Q: The target is a DUF4829 domain-containing protein from Bacteroidota.

Target sequence: MKKLILGLIVAGLLISCNKSKKIFDLKQFCKYTIACYKNDNISEARALRIKKEELMSAITAMTMPETNKKQELEATENRAKNGYFDKTRLEKAYSEFRTVQDKDFWENCTIEEYKYLQTEDFFGFEMAEPIVVLKYGDKTKNFKIGELIKTHKGWKILGAGPSWK

Starting minibinder: MATIRFRLDNKTVTVTITREESSDEIEVNLSIKITDDDGSSDEYDNDFRSPKSDYDILLKSVRRELRFVVGDRLDRDDLLELLERA

Co-folded model of the target and the binder:
């Protein structure tokens, strides 16, 4: 009886540990992001998105003027109120983005180029807006990962998440 | 006041920015309305206020918020033009 309950607890802990993948190299983060989407790993892709508390902590640690910091913290609370950090909202965004391309695309696309890997400093934090150019047959597609911030847990995706263009 | 509309798959997105200046502050309101083809809609609204001396920080905050809601559907030049017209 207790073995079954213990097994469920251990499985739960392992899933939580997996969600803490930390990637500090920007190119490796981009490569990992592509792999998450190619393999339809929705939980891993969601974990790349910054959490409310992570963003609040980063803003608090920034060396920006206090008036601007207060405004950023208030904007983050407003985002949370509007559901932009909710699991269901993030998973819906994942599905809407991923289903623009069919199964054959995801199985056969390859990385052709990484663009905009240069980072900028924002009040003590590195930020970037990379694009991964994917090749599929004779076509290319721009996987725009989004606005990224480098935290103590590695790179995280701000905002709405990836988009095609 | 500046407004731009565009299609995002099966949705119509309307972005409205207003900018007000007083003697030493700038206030920017960002309003985004997203309407599905079936008539359902979402609306997002936020205000940004900063001393004029910190205007570049304010602009970065507004750009980040816009990207947070609509992603990269507006390119950099579109965003800069919209902010300039506001």
């Amino acid at each position: 009886m207790k073995k079954l309950i213990l097994g469920l607890i251990v499985a739960g802990l392992l899933i939580s540990c997996n969600k803490s993948k930390k990637i500090f190299d920007l190119k490796q983060f981009c490569k990992y992001t592509i792999a998450c989407y190619k393999n339809d790993n929705i939980s891993e892709a969601r974990a790349l998105r910054i959490k409310k508390e992570e963003l609040m902590s980063a803003i608090t640690a920034m060396t920006m003027p206090e008036t601007n910091k207060k405004q950023e913290l208030e904007a983050t609370e407003n985002r949370a109120k509007n559901g932009y950090f909710d699991k269901t909202r993030l998973e819906k965004a994942y599905s809407e983005f991923r289903t623009v391309q069919d199964k054959d695309f995801w199985e056969n696309c390859t990385i052709e180029e990484y663009k905009y890997l240069q980072t900028e400093d924002f009040f003590g934090f590195e930020m970037a807006e990379p694009i991964v150019v994917l090749k599929y047959g004779d076509k290319t597609k721009n996987f725009k990962i989004g606005e990224l911030i480098k935290t103590h847990k590695g790179w995280k995706i701000l905002g709405a998440g990836p988009s095609w263009k | 006041m500046a407004t731009i509309r565009f299609r995002l798959d099966n949705k119509t997105v309307t972005v409205t920015i207003t900018r007000e200046e007083s003697s030493d502050e700038i206030e920017v309101n960002l309003s985004i309305k997203i309407t599905d083809d079936d008539g359902s809609s979402d609306e997002y609204d936020n205000d940004f206020r900063s001393p004029k001396s910190d205007y570049d920080i304010l602009l970065k905050s507004v750009r980040r918020e816009l990207r947070f809601v609509v992603g990269d559907r507006l390119d950099r030049d579109d965003l800069l033009e919209l902010l300039e017209r506001a």

All structures, and the effect of every sequence change, are inferred from computer predictions rather than measured.

What does the swap D9L, in a binder loop, do?

A: Predicted affinity is much higher, and this variant becomes the baseline. The aspartate has no stable partner, while leucine rests against the target's E96. Removing a negative charge near that glutamate and adding nonpolar surface probably helps. Elsewhere, binder Y44, R67 and F68 gain contacts with target N78, E147 and L55, respectively.

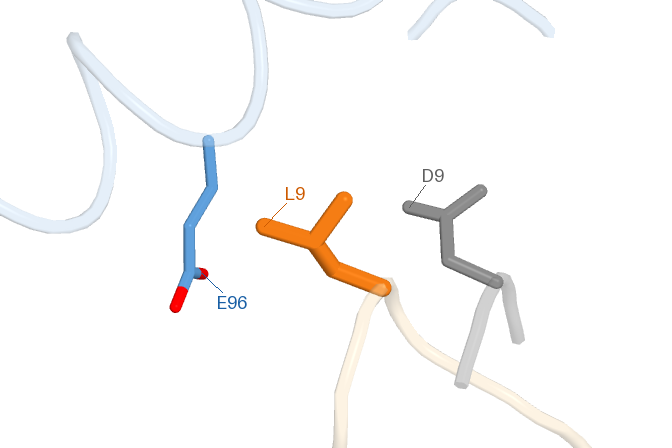
D9L beside target E96, with the old side chain in gray, the new one in orange and target residues in blue. The close-ups each come from a single predicted structure, whose polar contacts are dashed; some don't hold up in repeat predictions, and the text doesn't count them.

Q: With L9 in place, how about R49W in strand 4 and R63K in helix 1?

A: The pair scores far below the baseline. Tryptophan keeps the backbone hydrogen bond to target Q71 and leans on target T67, but lysine loses the arginine's salt bridge to target E129. Binder F48 and R67 also lose some packing. The shorter reach of lysine may matter, though either swap could be responsible.

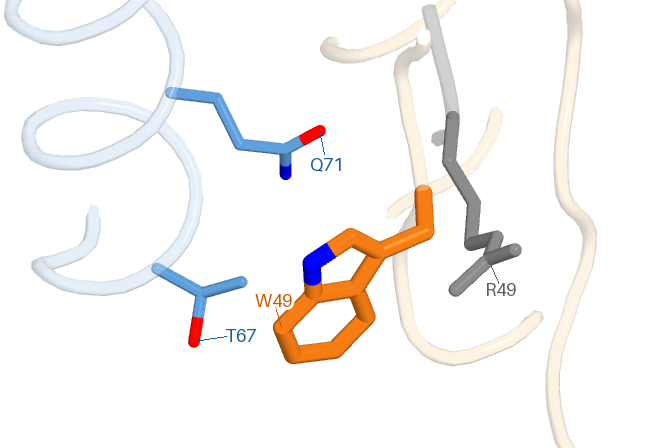
R49W with target T67 and Q71.

Q: What about K60R, in helix 1?

A: Predicted affinity is essentially unchanged, so K60 stays. Both side chains form a salt bridge with target E120 and lie against target F122. A long chain with a positive tip seems to serve here in either form.

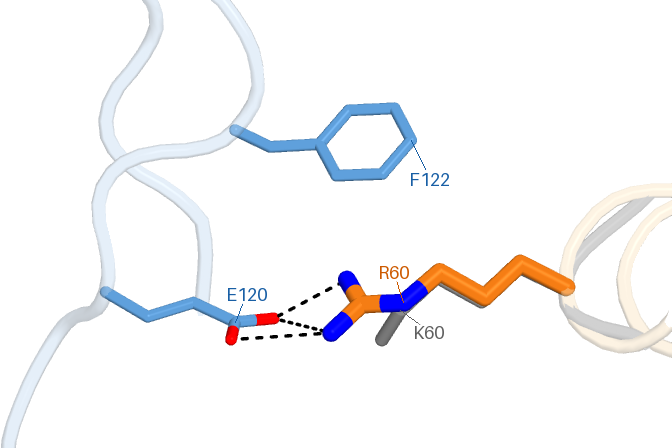
K60R with target E120 and F122.

Q: And the loop swap R73M?

A: It scores about level with the baseline and is not kept. A backbone hydrogen bond to target K165 gives way to methionine packing against the same residue. This suggests that the arginine's positive charge brings little net benefit.

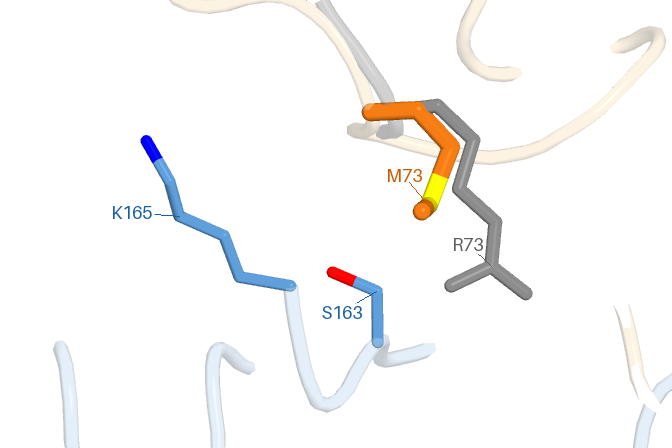
R73M near target S163 and K165.

Q: How does S50V in strand 4 fare together with E65D in helix 1?

A: The combination is computed to be strongly unfavorable. Position 50 only grazes target N68 as either serine or valine. Aspartate at 65 keeps the salt bridge to target R79 but, being one carbon shorter, no longer packs along it, and binder F68 loses touch with target L55. That lost packing is a plausible cause, although the two swaps are not separated.

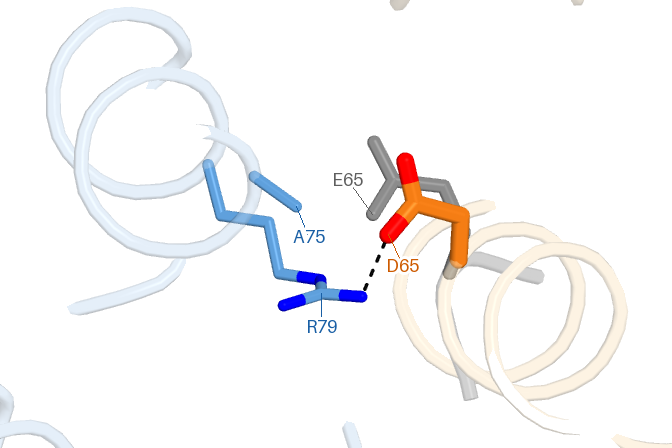
E65D with target A75 and R79.

Q: What happens with D72L, in a binder loop?

A: Predicted affinity is much lower. The aspartate forms a salt bridge with target K144, despite sitting near the negative target E129. Leucine cannot make that bridge, which may explain the result, but the variant cannot be placed reliably on the target, so its contacts are unknown.

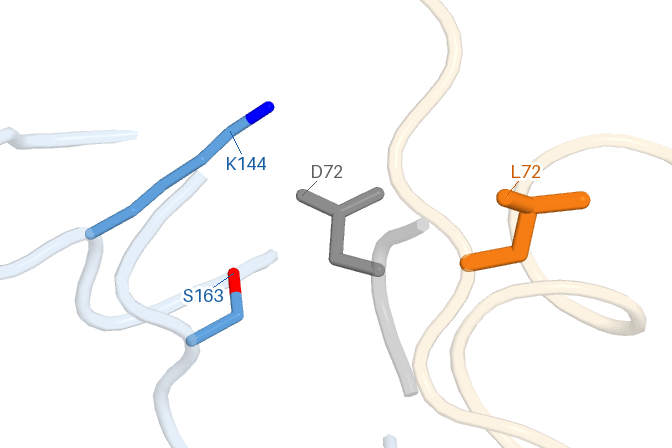
D72L laid onto the baseline's pose, with target K144 and S163.

Q: Suppose R64E in helix 1 is paired with the loop swap R73L?

A: That variant falls far below the baseline and has no dependable predicted binding position. Binder R64 normally bridges two target acids, E72 and E147, and a glutamate there would be expected to repel both. Since position 73 tolerates the nonpolar methionine, the charge reversal is the likelier cause, though leucine may contribute.

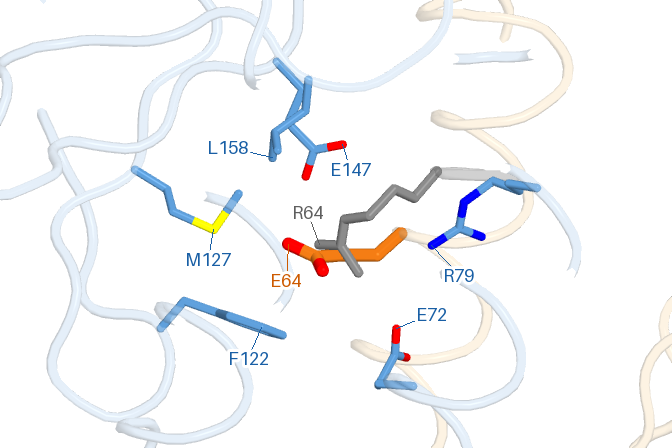
R64E among target E72, R79, F122, M127, E147 and L158.

Q: What comes of F48Y in strand 4 with G71M in a loop?

A: Together they are computed to be highly unfavorable. Phenylalanine packs against target Q71, whereas tyrosine only brushes it and target A75. Methionine makes fuller contact with target A160 than glycine does, and binder N46 and R64 gain contacts too. However, binder D72 loses its bridge to target K144, and binder Y44 its hydrogen bond to target N78. Replacing a flexible glycine may distort the loop, but the tyrosine could also be at fault.

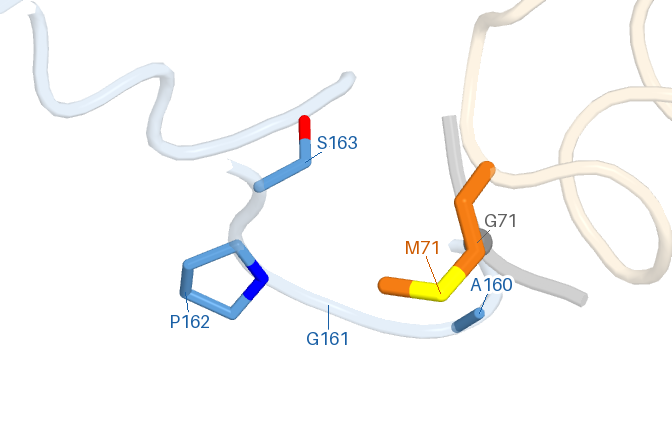
G71M with target A160, G161, P162 and S163.

Q: How does F68S, in helix 1, compare?

A: It scores far below the baseline. The phenylalanine ring nestles among target L55, R79, F85, L158 and G159, and serine reaches only R79. Binder Y44 also loses its contacts, despite gains at binder N46 and E65. A small polar side chain apparently leaves this largely hydrophobic pocket unfilled.

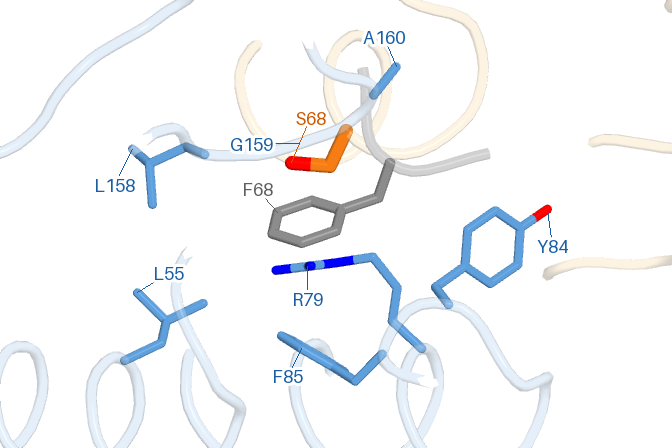
F68S surrounded by target L55, R79, Y84, F85, L158, G159 and A160.

Q: And Y44T, in strand 4?

A: Predicted affinity is lower. Tyrosine hydrogen-bonds to target N78 and lies against target N82 and Y84, while threonine retains only N82. Neighboring binder D45 also loses its backbone hydrogen bond to target N78. The short, branched side chain probably cannot span the surface that the ring covers.

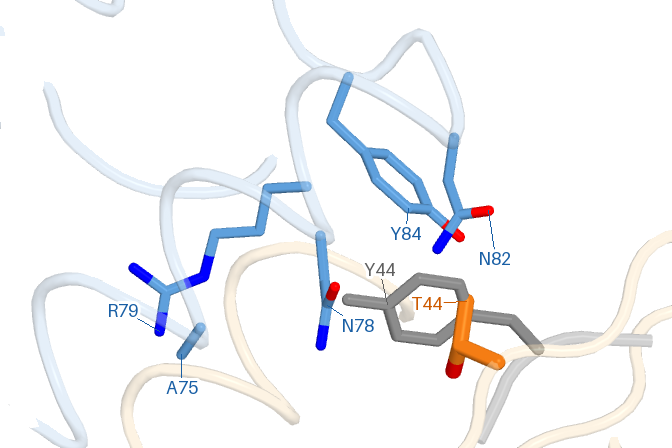
Y44T with target A75, N78, R79, N82 and Y84.

Q: Back in helix 1, what does F68L do?

A: This swap is computed to be very unfavorable. The predicted complex is too uncertain for leucine's contacts to be read. Because leucine is also nonpolar, the result suggests that hydrophobicity alone is insufficient, and that the pocket prefers the size and flat shape of phenylalanine.

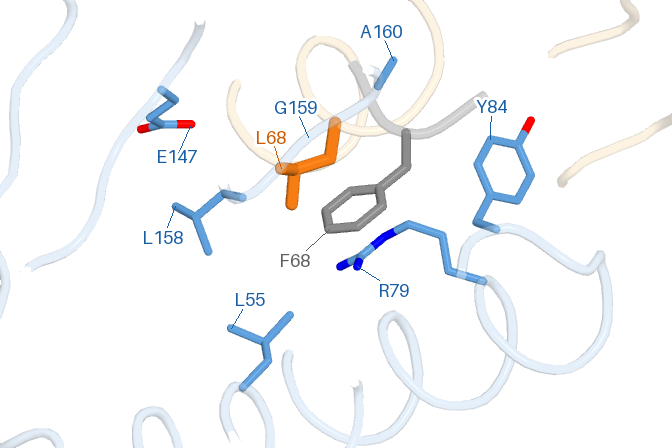
F68L with target L55, R79, Y84, E147, L158, G159 and A160.

Q: What about F68M, combined with D45L in strand 4?

A: Predicted affinity is far lower than the baseline's. Position 45 keeps its hydrogen bond to target N78, which runs through the backbone. Methionine still touches target R79 and G159 and picks up target Y84, but gives up target L55, F85 and L158. Losing those hydrophobic partners fits the other results at 68, although D45L may share the blame.

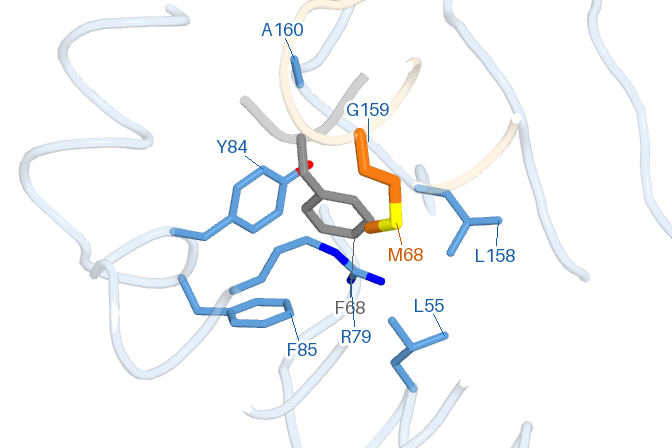
F68M among target L55, R79, Y84, F85, L158, G159 and A160.

Q: How does the loop respond to D72E?

A: The variant scores far below the baseline. Glutamate keeps the salt bridge to target K144 and even packs against it, so the contacts do not explain the drop. Taken with D72L, it hints that aspartate's length or loop geometry matters, and that negative charge alone is not enough.

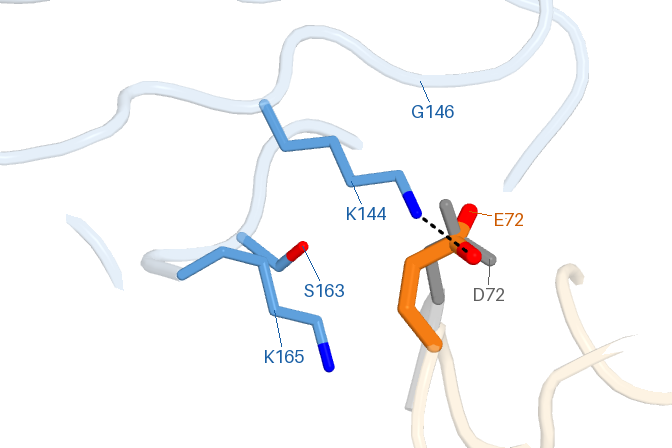
D72E with target K144, G146, S163 and K165.

Q: What is the effect of R67Q in helix 1 plus R73D in the loop?

A: It is computed to be strongly unfavorable. Binder R67 forms salt bridges with target E129 and E147, and neutral glutamine loses both, keeping only the hydrogen bond between its backbone and that of target A160. Aspartate at 73 loses the backbone hydrogen bond to target K165 and just skims it and target S163. The missing bridges are a likely cause, though this pair alone cannot establish that.

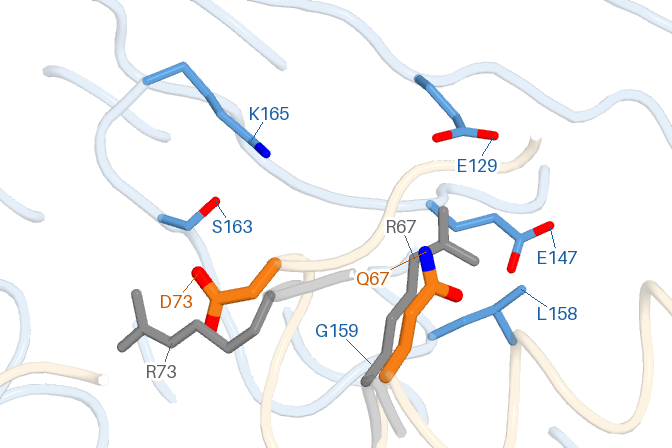
R67Q and R73D with target E129, E147, L158, G159, S163 and K165.

Q: And R73D paired instead with D42E, in strand 4?

A: Predicted affinity is higher, so both swaps join L9 in the baseline. Binder D42 has no lasting contact, while the longer glutamate reaches target R89 to form a salt bridge. Position 73 trades its backbone hydrogen bond to target K165 for a bridge to target K144, though it now lies near the like-charged target E129.

Binder L9 and N46 also gain contacts with target V100 and A75, respectively, while binder Y44, F48 and R49 give some up. Neither swap can take the credit alone. Still, D73 is evidently tolerable here, which points toward R67Q as the trouble in the previous variant.

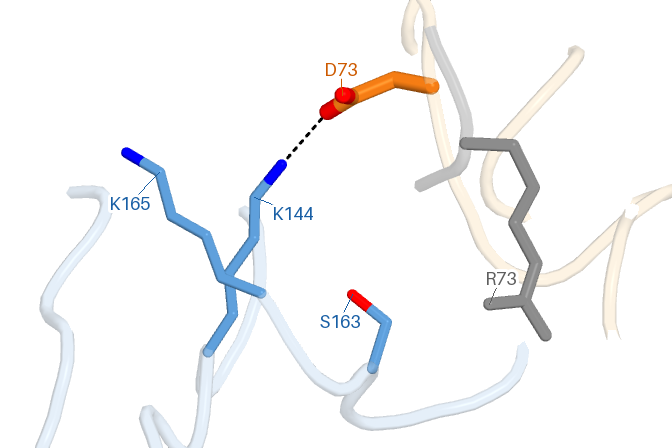
R73D with target K144, S163 and K165.

Q: From that baseline, what does E65A in helix 1 give?

A: A much lower predicted affinity. Glutamate's salt bridge to target R79 disappears, and alanine hardly reaches that residue. Farther off, binder K11 loses its bridge to target E96, and binder L9 and Y44 lose some packing. The position seems to need an acidic side chain facing the target's arginine.

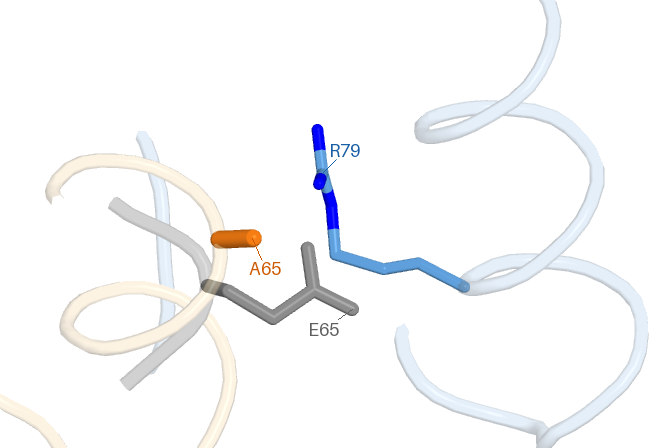
E65A beside target R79.

Q: What if E65A comes with S50A, in strand 4?

A: This variant also scores far below the baseline. Serine 50 has no persistent contact, and its replacement only brushes target T67 and N68. The bridge to target R79 is again missing. Since E65A is strongly unfavorable by itself, it could account for the result, with no sign of rescue by S50A.

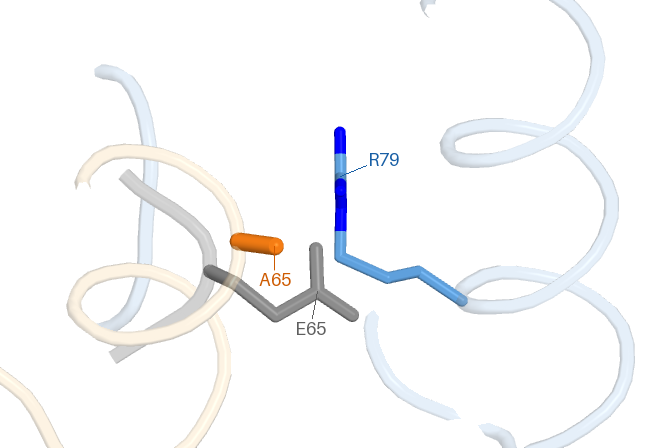
E65A with target R79.

Q: How about D24S in a loop and N46E in strand 4?

A: The pair is computed to be very unfavorable. Position 24 makes no stable target contact either way. Binder N46 packs against target A75 and N78, hydrogen-bonding to N78 and to the backbone of A75. Glutamate keeps only the A75 packing and the N78 bond, and binder D45 loses its own bond to N78. Asparagine's amide can donate a hydrogen bond to a backbone carbonyl, which a charged glutamate side chain cannot. That is a reasonable explanation, though an effect of D24S is not excluded.

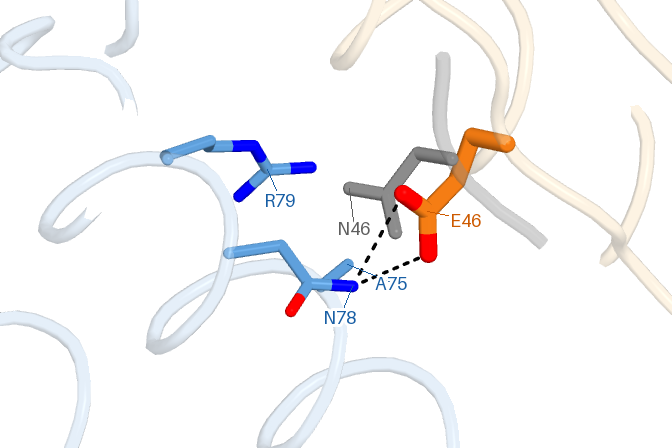
N46E with target A75, N78 and R79.

Q: Which design comes out best overall?

A: The one carrying D9L, D42E and R73D. It scores far above the starting design, and its interface is predicted with confidence.

Its sequence: MATIRFRLLNKTVTVTITREESSDEIEVNLSIKITDDDGSSEEYDNDFRSPKSDYDILLKSVRRELRFVVGDDLDRDDLLELLERA

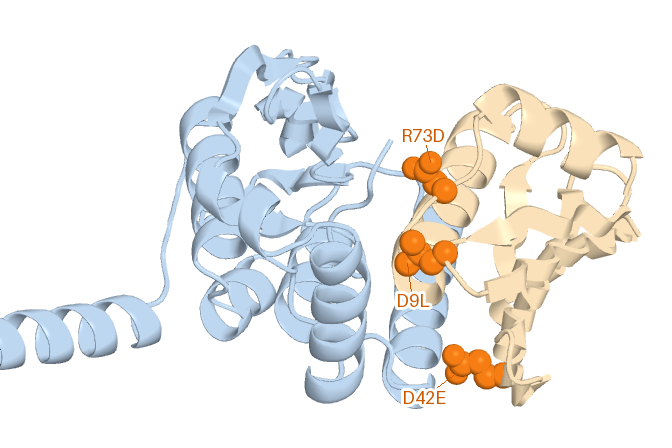
The whole final complex, with the target in pale blue, the binder in pale orange and side chains that differ from the start as orange spheres.

Q: So what does this target want from a binder?

A: The predictions favor a helix with a well-fitted aromatic ring and complementary charges around it. Binder F68 fills the pocket lined by target L55, F85 and L158. Binder R64 and R67 meet the acidic patch of target E72, E129 and E147, with binder R63 alongside, while binder E65 pairs with target R79. The case for those arginines rests on paired swaps. At binder position 60, lysine and arginine do about equally well.

Along strand 4, the predictions favor a large aromatic residue, Y44, against target N82 and Y84, and probably an amide, N46, against target A75 and N78. In the binder's loops they favor nonpolar L9 near target E96 and V100, and aspartate at 72 beside target K144. The acidic binder residues E42 and D73 are favorable as a pair, reaching target R89 and K144.

The predictions argue against shrinking binder F68 or Y44, and against removing or reversing the charges that pair across the center of the interface. Conservative swaps also deserve caution: D72E keeps both its charge and its salt bridge, yet its predicted affinity is far lower.